The target was a DUF2384 domain-containing protein from Parvibium lacunae.

Target sequence: MRSSNLHQSMSDPIDMQEGTLMDAISILKNEYPGDEAWVNYLSVFADNLDAQDDKSQYLAVIPDKQLAAILAVKMGKNATIWFSSPCSALEKRTPKDVFENEPMGGRVLRTLLMRMPI

Starting nanobody, numbered sequentially along the chain: QVQLQESGGGLVQTGGSLRLSCKASGRTSGLDGMAWSRQAPGKQREFVASIRLSDGITYYSGSVKGRFTVSRDNAKETVYLQMNDLKPEDSAVYYCAAERWTFIGGIFELYFYWGRGTQVTVSS

Co-folded model of the target and the binder:
């Protein structure tokens, strides 16, 4: 018999005791699987990444080559809007703010992306 | 609330074919993408293929490209995975996933949904 509790799968609680929760950014940072995992993740999309001939429009907003490329593949025209907009998965901070101002913020974004099913 | 149900798994010989289906039900209007992942015993779950529901653009992992095809039927809100030239290393539980985006009040919300999985076993 299978449970059908799938609508909340984007973030499973890491609440190990009632009344105490780690924030989402700390969880994403602590659960970063490492740079080798990130390289393997990017390799899944290698053909699509290679097909992106003009990345300059994305780089104007997303100042990291790998992030700009993978976000363009995964989100298309929404990539730059997402990077600049508050996001509940990031405690309503923008990905731009997290990337630029959070200690090891790049790991936070990489972890978030690697958890997406698509 | 979206529920995903996979079907079409089973036992097949090396070189054979299978077609998996994933039916989405519940609040399915506005889903932005659907995907297939798989997990073999003792291994991490890995991406297989995805389709963007708005325009039908597809993505494939290198290990399945050329052998697997993802497609959709938006009238039924069903996606398919046609698996050809199957190999023993394709044996795994195959999971369907879906994602939804909202941009309301200037805030992006990301939602992900996972199915129960269907077993595919490829015998030598």

All structures and binding effects described here were computed, and none was tested by experiment.

The first trial made Gly106Thr and Leu110Phe in the binder's CDR3. Gly106 had grazed target Ser85 and Pro86, and Leu110 had only brushed Trp82, Cys87 and Met116. The pair was predicted to improve binding and became the working design. In a shifted pose, Thr106 remained peripheral, while Phe110 packed against target Met10, Met75, Trp82 and Met116. The larger ring probably filled this hydrophobic patch better, though neither change was tested alone.

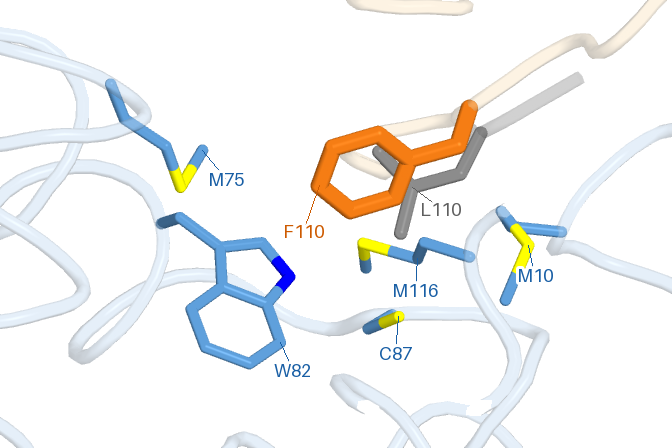
Leu110Phe beside target Met10, Met75, Trp82 and Met116, with the old side chain gray, the new one orange and target residues blue. Throughout, dashed lines are the polar contacts of just the one model drawn; the text goes by what most predictions agree on, which may be fewer bonds.

Next came Gly33Leu in CDR1 and Ala98Leu in CDR3, both replacing residues in light contact with the target's C-terminal Ile118. These changes were predicted to impair binding. The binder moved, leaving Leu33 skimming target Lys74 and Ile118 and Leu98 without a stable partner. The added bulk apparently bought no useful packing.

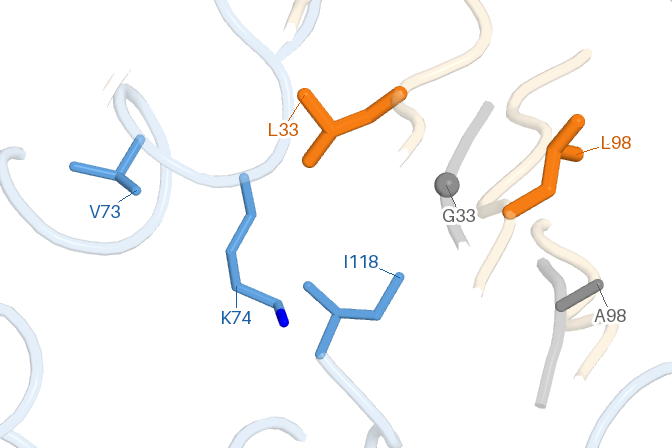
Gly33Leu and Ala98Leu near target Val73, Lys74 and Ile118.

The third trial combined Tyr59Met in CDR2 with Phe108Pro in CDR3. Tyr59 had rested on target Phe45, Asn48 and Val73, hydrogen-bonding to the Val73 backbone. Phe108 had packed against target Asn78 and Trp82 and made a main-chain hydrogen bond with Pro86. The prediction was for impaired binding. Met59 kept the packing, but Pro108 settled on target Ile81 and Ser85, and both hydrogen bonds disappeared. Methionine lacks the hydroxyl and proline the backbone NH, so either could have contributed.

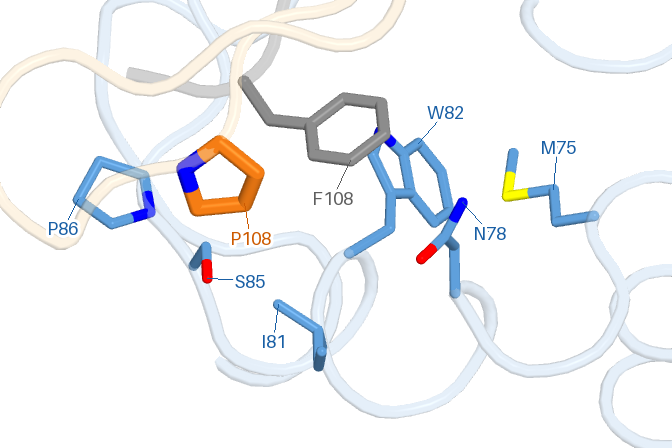
Phe108Pro with target Asn78, Ile81, Trp82, Ser85 and Pro86.

Ile57Leu in CDR2 and Tyr111His in CDR3 followed. Ile57 had lain at the edge of target Asn48, and Tyr111 against His7 and Ser9. Predicted binding was essentially unchanged, and neither change was kept. Leu57 stayed marginal and His111 lost steady contact, suggesting that the tyrosine's packing on the target's N-terminal segment contributed little.

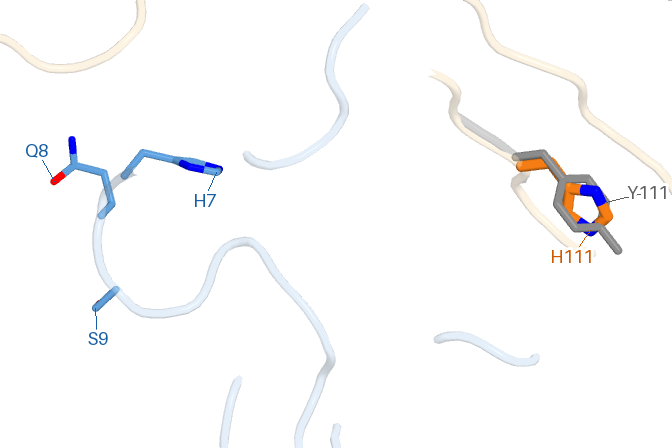
Tyr111His beside target His7, Gln8 and Ser9.

The fifth trial returned to those CDR3 positions with Phe108Leu, at target Asn78, Trp82 and Pro86, and Tyr111Arg, at His7 and Ser9. Together they were predicted to impair binding. Arg111 reached target Pro13 and Met16 in an altered pose, while Leu108 retained only Trp82 and lost the main-chain bond. Since leucine has a backbone NH, the phenylalanine ring may have been what held the loop in position to form that bond.

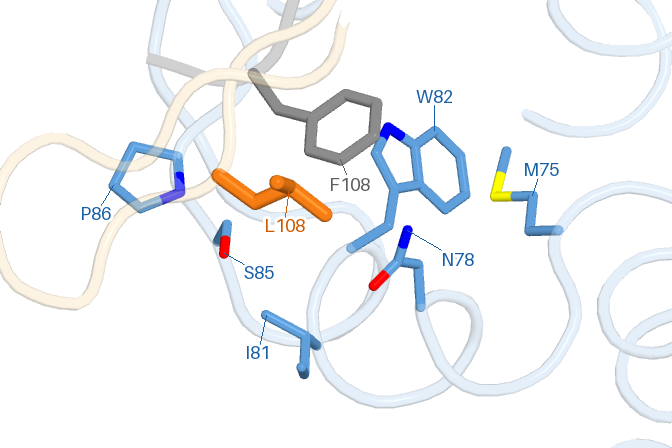
Phe108Leu with target Asn78, Ile81, Trp82 and Pro86.

Also in CDR3, Phe103Asn replaced a ring lying on target Ile81 and Ser85, and Phe110Tyr altered the one among Met10, Met75, Trp82 and Met116. Binding was predicted to suffer. Asn103 found no steady partner, Tyr110 moved to target Met116 and Pro117, and neighboring CDR3 contacts fell away. Both changes brought polar groups to largely nonpolar surfaces, a plausible cause.

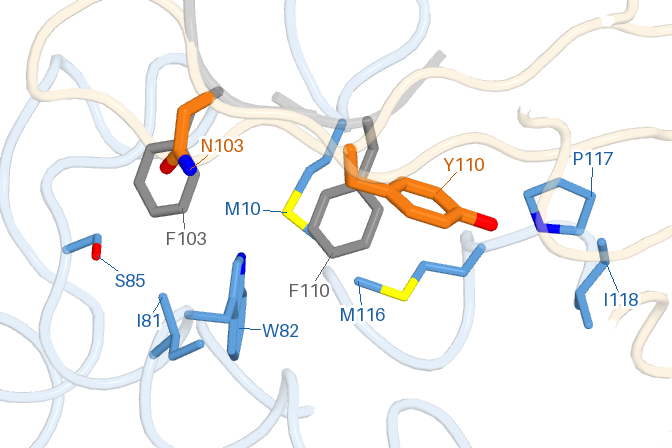
Phe110Tyr and Phe103Asn with target Met10, Ile81, Trp82, Ser85 and Met116.

The seventh trial paired Phe103Asn, again at target Ile81 and Ser85, with Tyr113Phe, at a CDR3 residue that grazed target Leu6. This too was predicted to impair binding. Phe113 kept the same faint contact, whereas Asn103 disengaged and binder Ile107 came off target Pro86 and Cys87. Loss of the ring at 103, common to both trials, was the likelier cause.

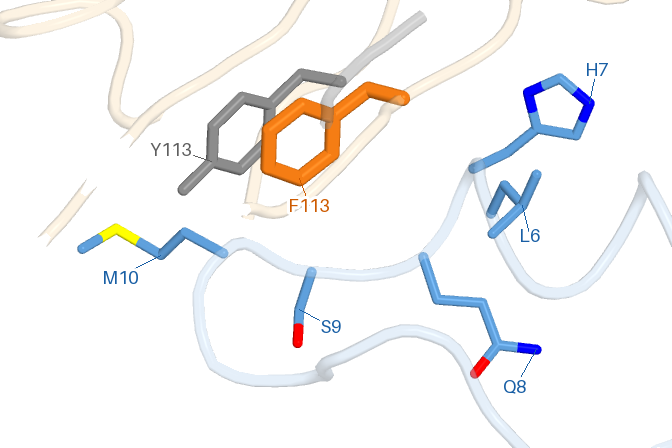
Tyr113Phe near target Leu6, His7, Gln8 and Ser9.

Met34Tyr in CDR1 and Ala97Gly in CDR3 came next. Both old residues had brushed target Ile118, and Ala97 also Pro117. Impaired binding was predicted. The pose shifted, with Tyr34 no better engaged and Gly97 out of contact. Such slight contacts explained little, and the changes may instead have disturbed the bases of the binder's loops.

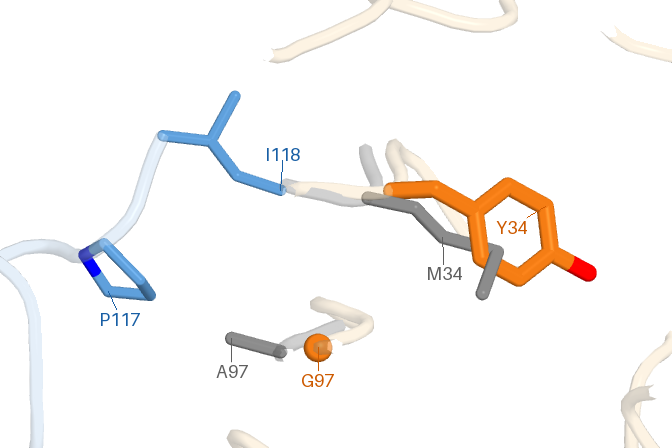
Ala97Gly and Met34Tyr near target Pro117 and Ile118.

The ninth trial made Tyr59Lys, at target Phe45, Asn48 and Val73, and Phe112His, at a CDR3 ring packed on target Met10, Met116 and Pro117. The combination was predicted to impair binding severely. No reliable pose emerged, so new contacts could not be assigned. Making two separate hydrophobic contacts more polar may have been too much.

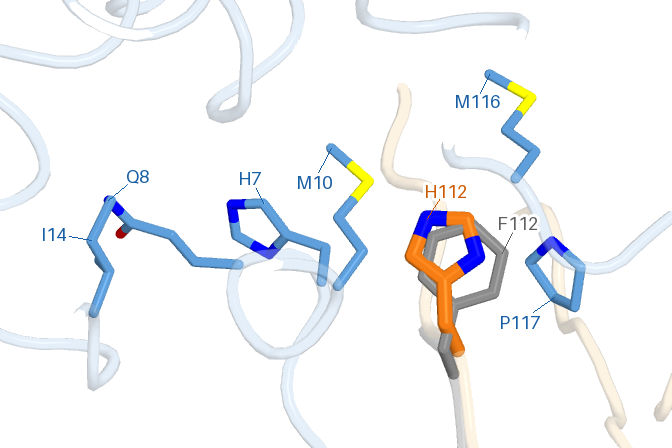
Phe112His with target Met10, Met116 and Pro117.

In the tenth trial, Glu109Ser replaced a CDR3 residue hydrogen-bonded to target Ser88, and Phe112Ser replaced the ring on Met10, Met116 and Pro117. Predicted binding was greatly impaired, and the binder again could not be placed with confidence. Serine was probably too small and polar to stand in for Phe112, though shortening Glu109 may also have mattered.

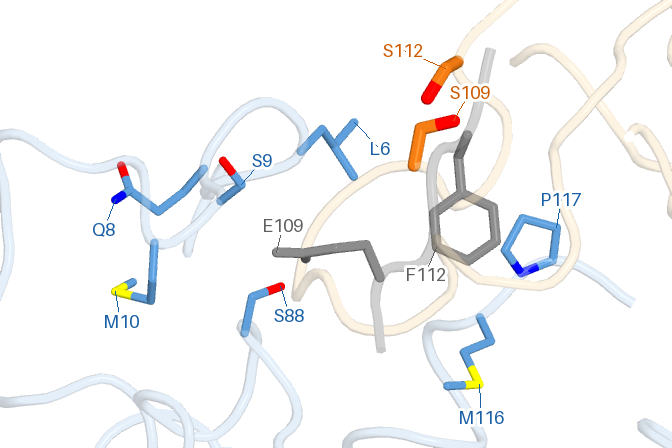
Phe112Ser and Glu109Ser with target Met10, Ser88, Met116 and Pro117.

Gly33Arg in CDR1 was then tried with Ser54Glu in CDR2. Gly33 had barely reached target Ile118, and Ser54 had no regular partner. These changes were predicted to improve binding and joined the working design. Arg33 packed on target Lys74 and Ile118 and hydrogen-bonded to their backbones, despite the lysine's like charge, while Glu54 approached Lys77. Binder Asp32, Arg52 and Thr58 gained hydrogen bonds to target Asn78, Ala72 and Asn48, respectively. This wider polar network may have accounted for the gain.

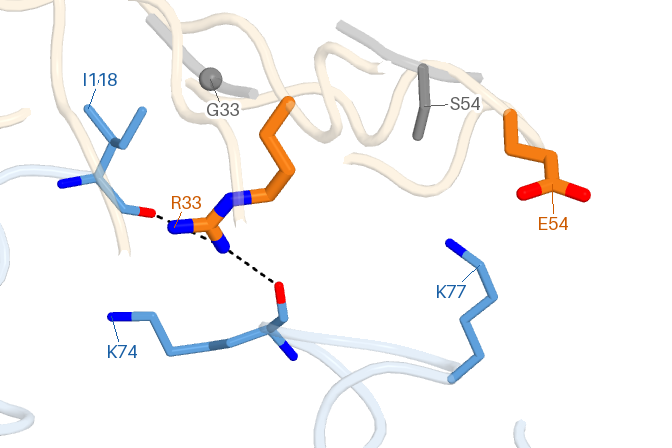
Gly33Arg and Ser54Glu with target Lys74, Lys77 and Ile118.

The twelfth trial made Glu109Arg and Phe112Pro. Glu109 had still been bonded to target Ser88, and Phe112 lay across Met116, Pro117 and Ile118. A severe impairment of binding was predicted, with no dependable pose. Charge reversal or a constrained backbone could have contributed, but every variant lacking Phe112 had fared this badly, which pointed toward that ring.

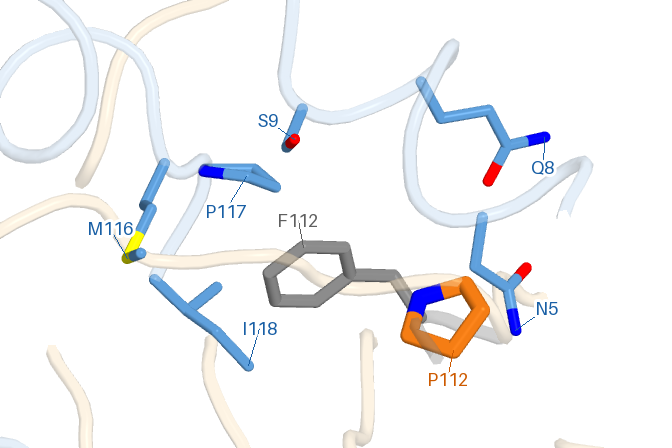
Phe112Pro laid onto the earlier design's pose, beside target Met116, Pro117 and Ile118.

Arg33Ser and Ile107Leu followed. Arg33 had engaged target Lys74 and Ile118, while Ile107 in CDR3 had rested on Pro86, Cys87 and Lys92. The pair was predicted to improve binding and was carried forward. Ser33 made no steady contact, and Leu107 kept Pro86 and Lys92. As the pose adjusted, binder Glu109 gained a hydrogen bond to the target's Ser88 backbone and Phe110 reached Ala89. Better seating of CDR3, or relief of repulsion from Lys74, may have outweighed the arginine's lost bonds.

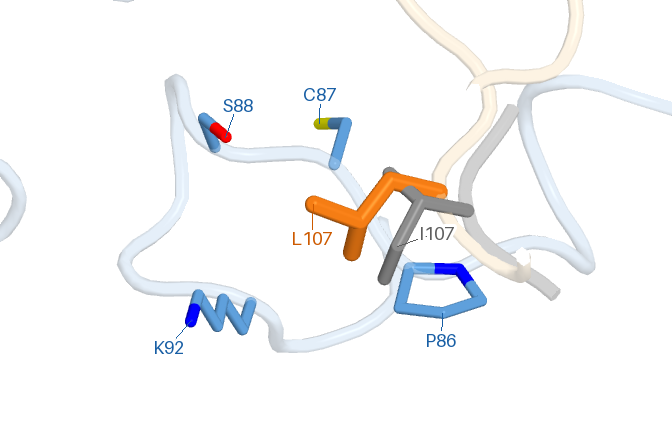
Ile107Leu with target Pro86, Cys87, Ser88 and Lys92.

The fourteenth trial made Arg52Ile and Tyr59Phe in CDR2. Arg52 had hydrogen-bonded to the backbone of target Ala72 and Val73, and Tyr59 had packed on Phe45, Asn48 and Val73. The changes were predicted to impair binding. Phe59 preserved the packing, but Ile52 merely brushed target Val73 and Lys74, and binder Thr58 lost its bond to Asn48. Isoleucine cannot donate side-chain hydrogen bonds to backbone carbonyls, making the arginine's removal the more likely cause.

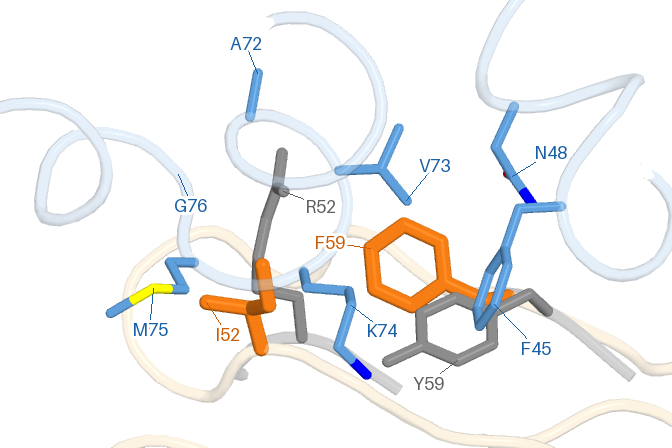
Tyr59Phe and Arg52Ile with target Phe45, Asn48, Ala72, Val73 and Lys74.

Ala98Ile and Glu99Pro altered adjacent CDR3 residues that had lightly touched target Ile118. Binding was predicted to be strongly impaired. Pro99 packed on Ile118, but Ile98 lost contact, and the shifted binder gave up the hydrogen bonds from its Asp32 and Arg52. A branched residue followed by proline may have distorted the base of the loop.

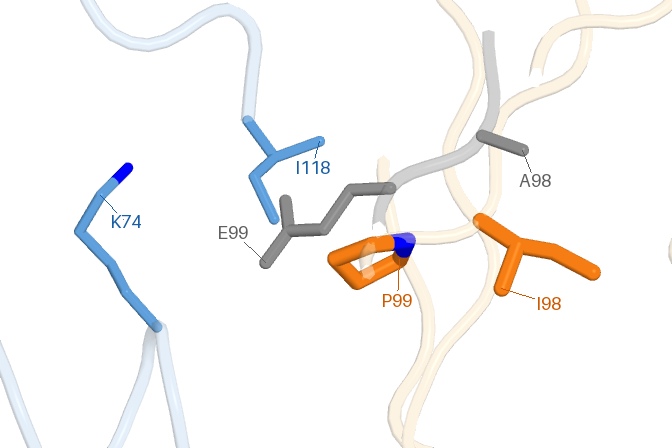
Glu99Pro and Ala98Ile near target Lys74 and Ile118.

The sixteenth trial combined Thr58Ala in CDR2 with Ala97Leu in CDR3. Thr58 had hydrogen-bonded through its backbone to target Asn48, and Ala97 had packed on Ile118. Improved binding was predicted, and both changes were kept. Ala58 preserved the bond, which needed no side chain, and Leu97 packed on target Pro117. Extra nonpolar bulk at 97 plausibly helped, consistent with the earlier glycine result, though it was not tested alone.

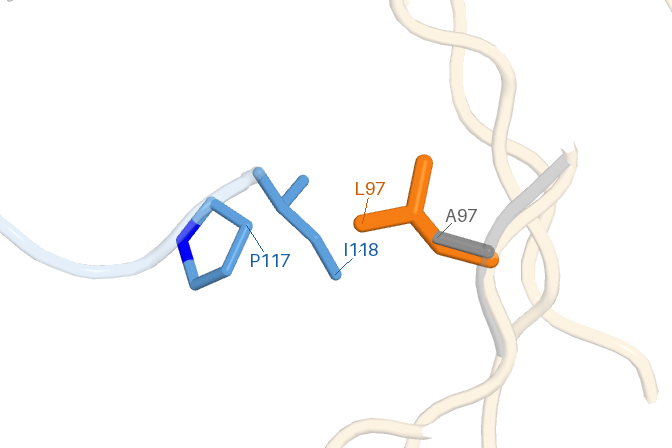
Ala97Leu beside target Pro117 and Ile118.

That design was the best overall, with a confidently modeled interface and far better predicted binding than the start. It carried Gly33Ser, Ser54Glu, Thr58Ala, Ala97Leu, Gly106Thr, Ile107Leu and Leu110Phe.

Final sequence: QVQLQESGGGLVQTGGSLRLSCKASGRTSGLDSMAWSRQAPGKQREFVASIRLEDGIAYYSGSVKGRFTVSRDNAKETVYLQMNDLKPEDSAVYYCLAERWTFIGTLFEFYFYWGRGTQVTVSS

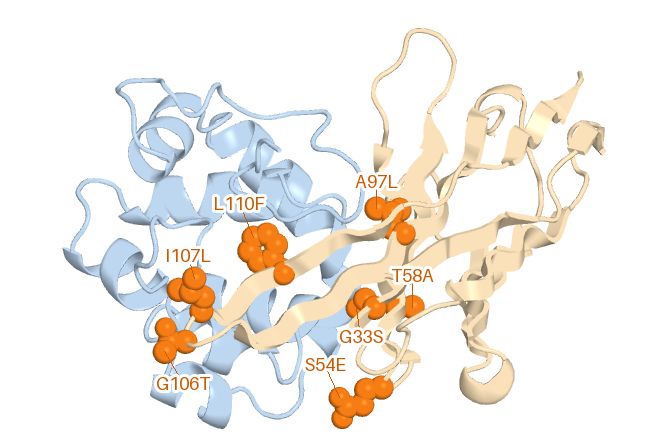
The final complex, with the target pale blue, the binder pale orange and side chains that differ from the start as orange spheres.

Although changes always came in pairs, the predictions favored a hydrophobic, aromatic CDR3. Binder Phe112, with Leu97 nearby, covered the target's C-terminal tail from Met116 to Ile118, and Phe110 ended up against Leu6, Ala89 and Met116. Binder Trp101, Phe103 and Phe108 covered the target surface around Asn78, Ile81 and Trp82, while Leu107 lay on Pro86 and Lys92.

Around that core, the models favored matched polar partners: binder Arg52 for the backbone of target Ala72 and Val73, Asp32 and Glu54 for salt bridges with Lys77, Lys65 for Asp47, and Glu109 for Ser88. Tyrosine remained the preferred residue at binder position 59, against target Phe45, while small residues sufficed at 33 and 58. The predictions argued against polar replacements for the phenylalanines at binder positions 103, 110 and above all 112, against losing the ring at 108, against bulk at 98, and against proline at 99, 108 or 112.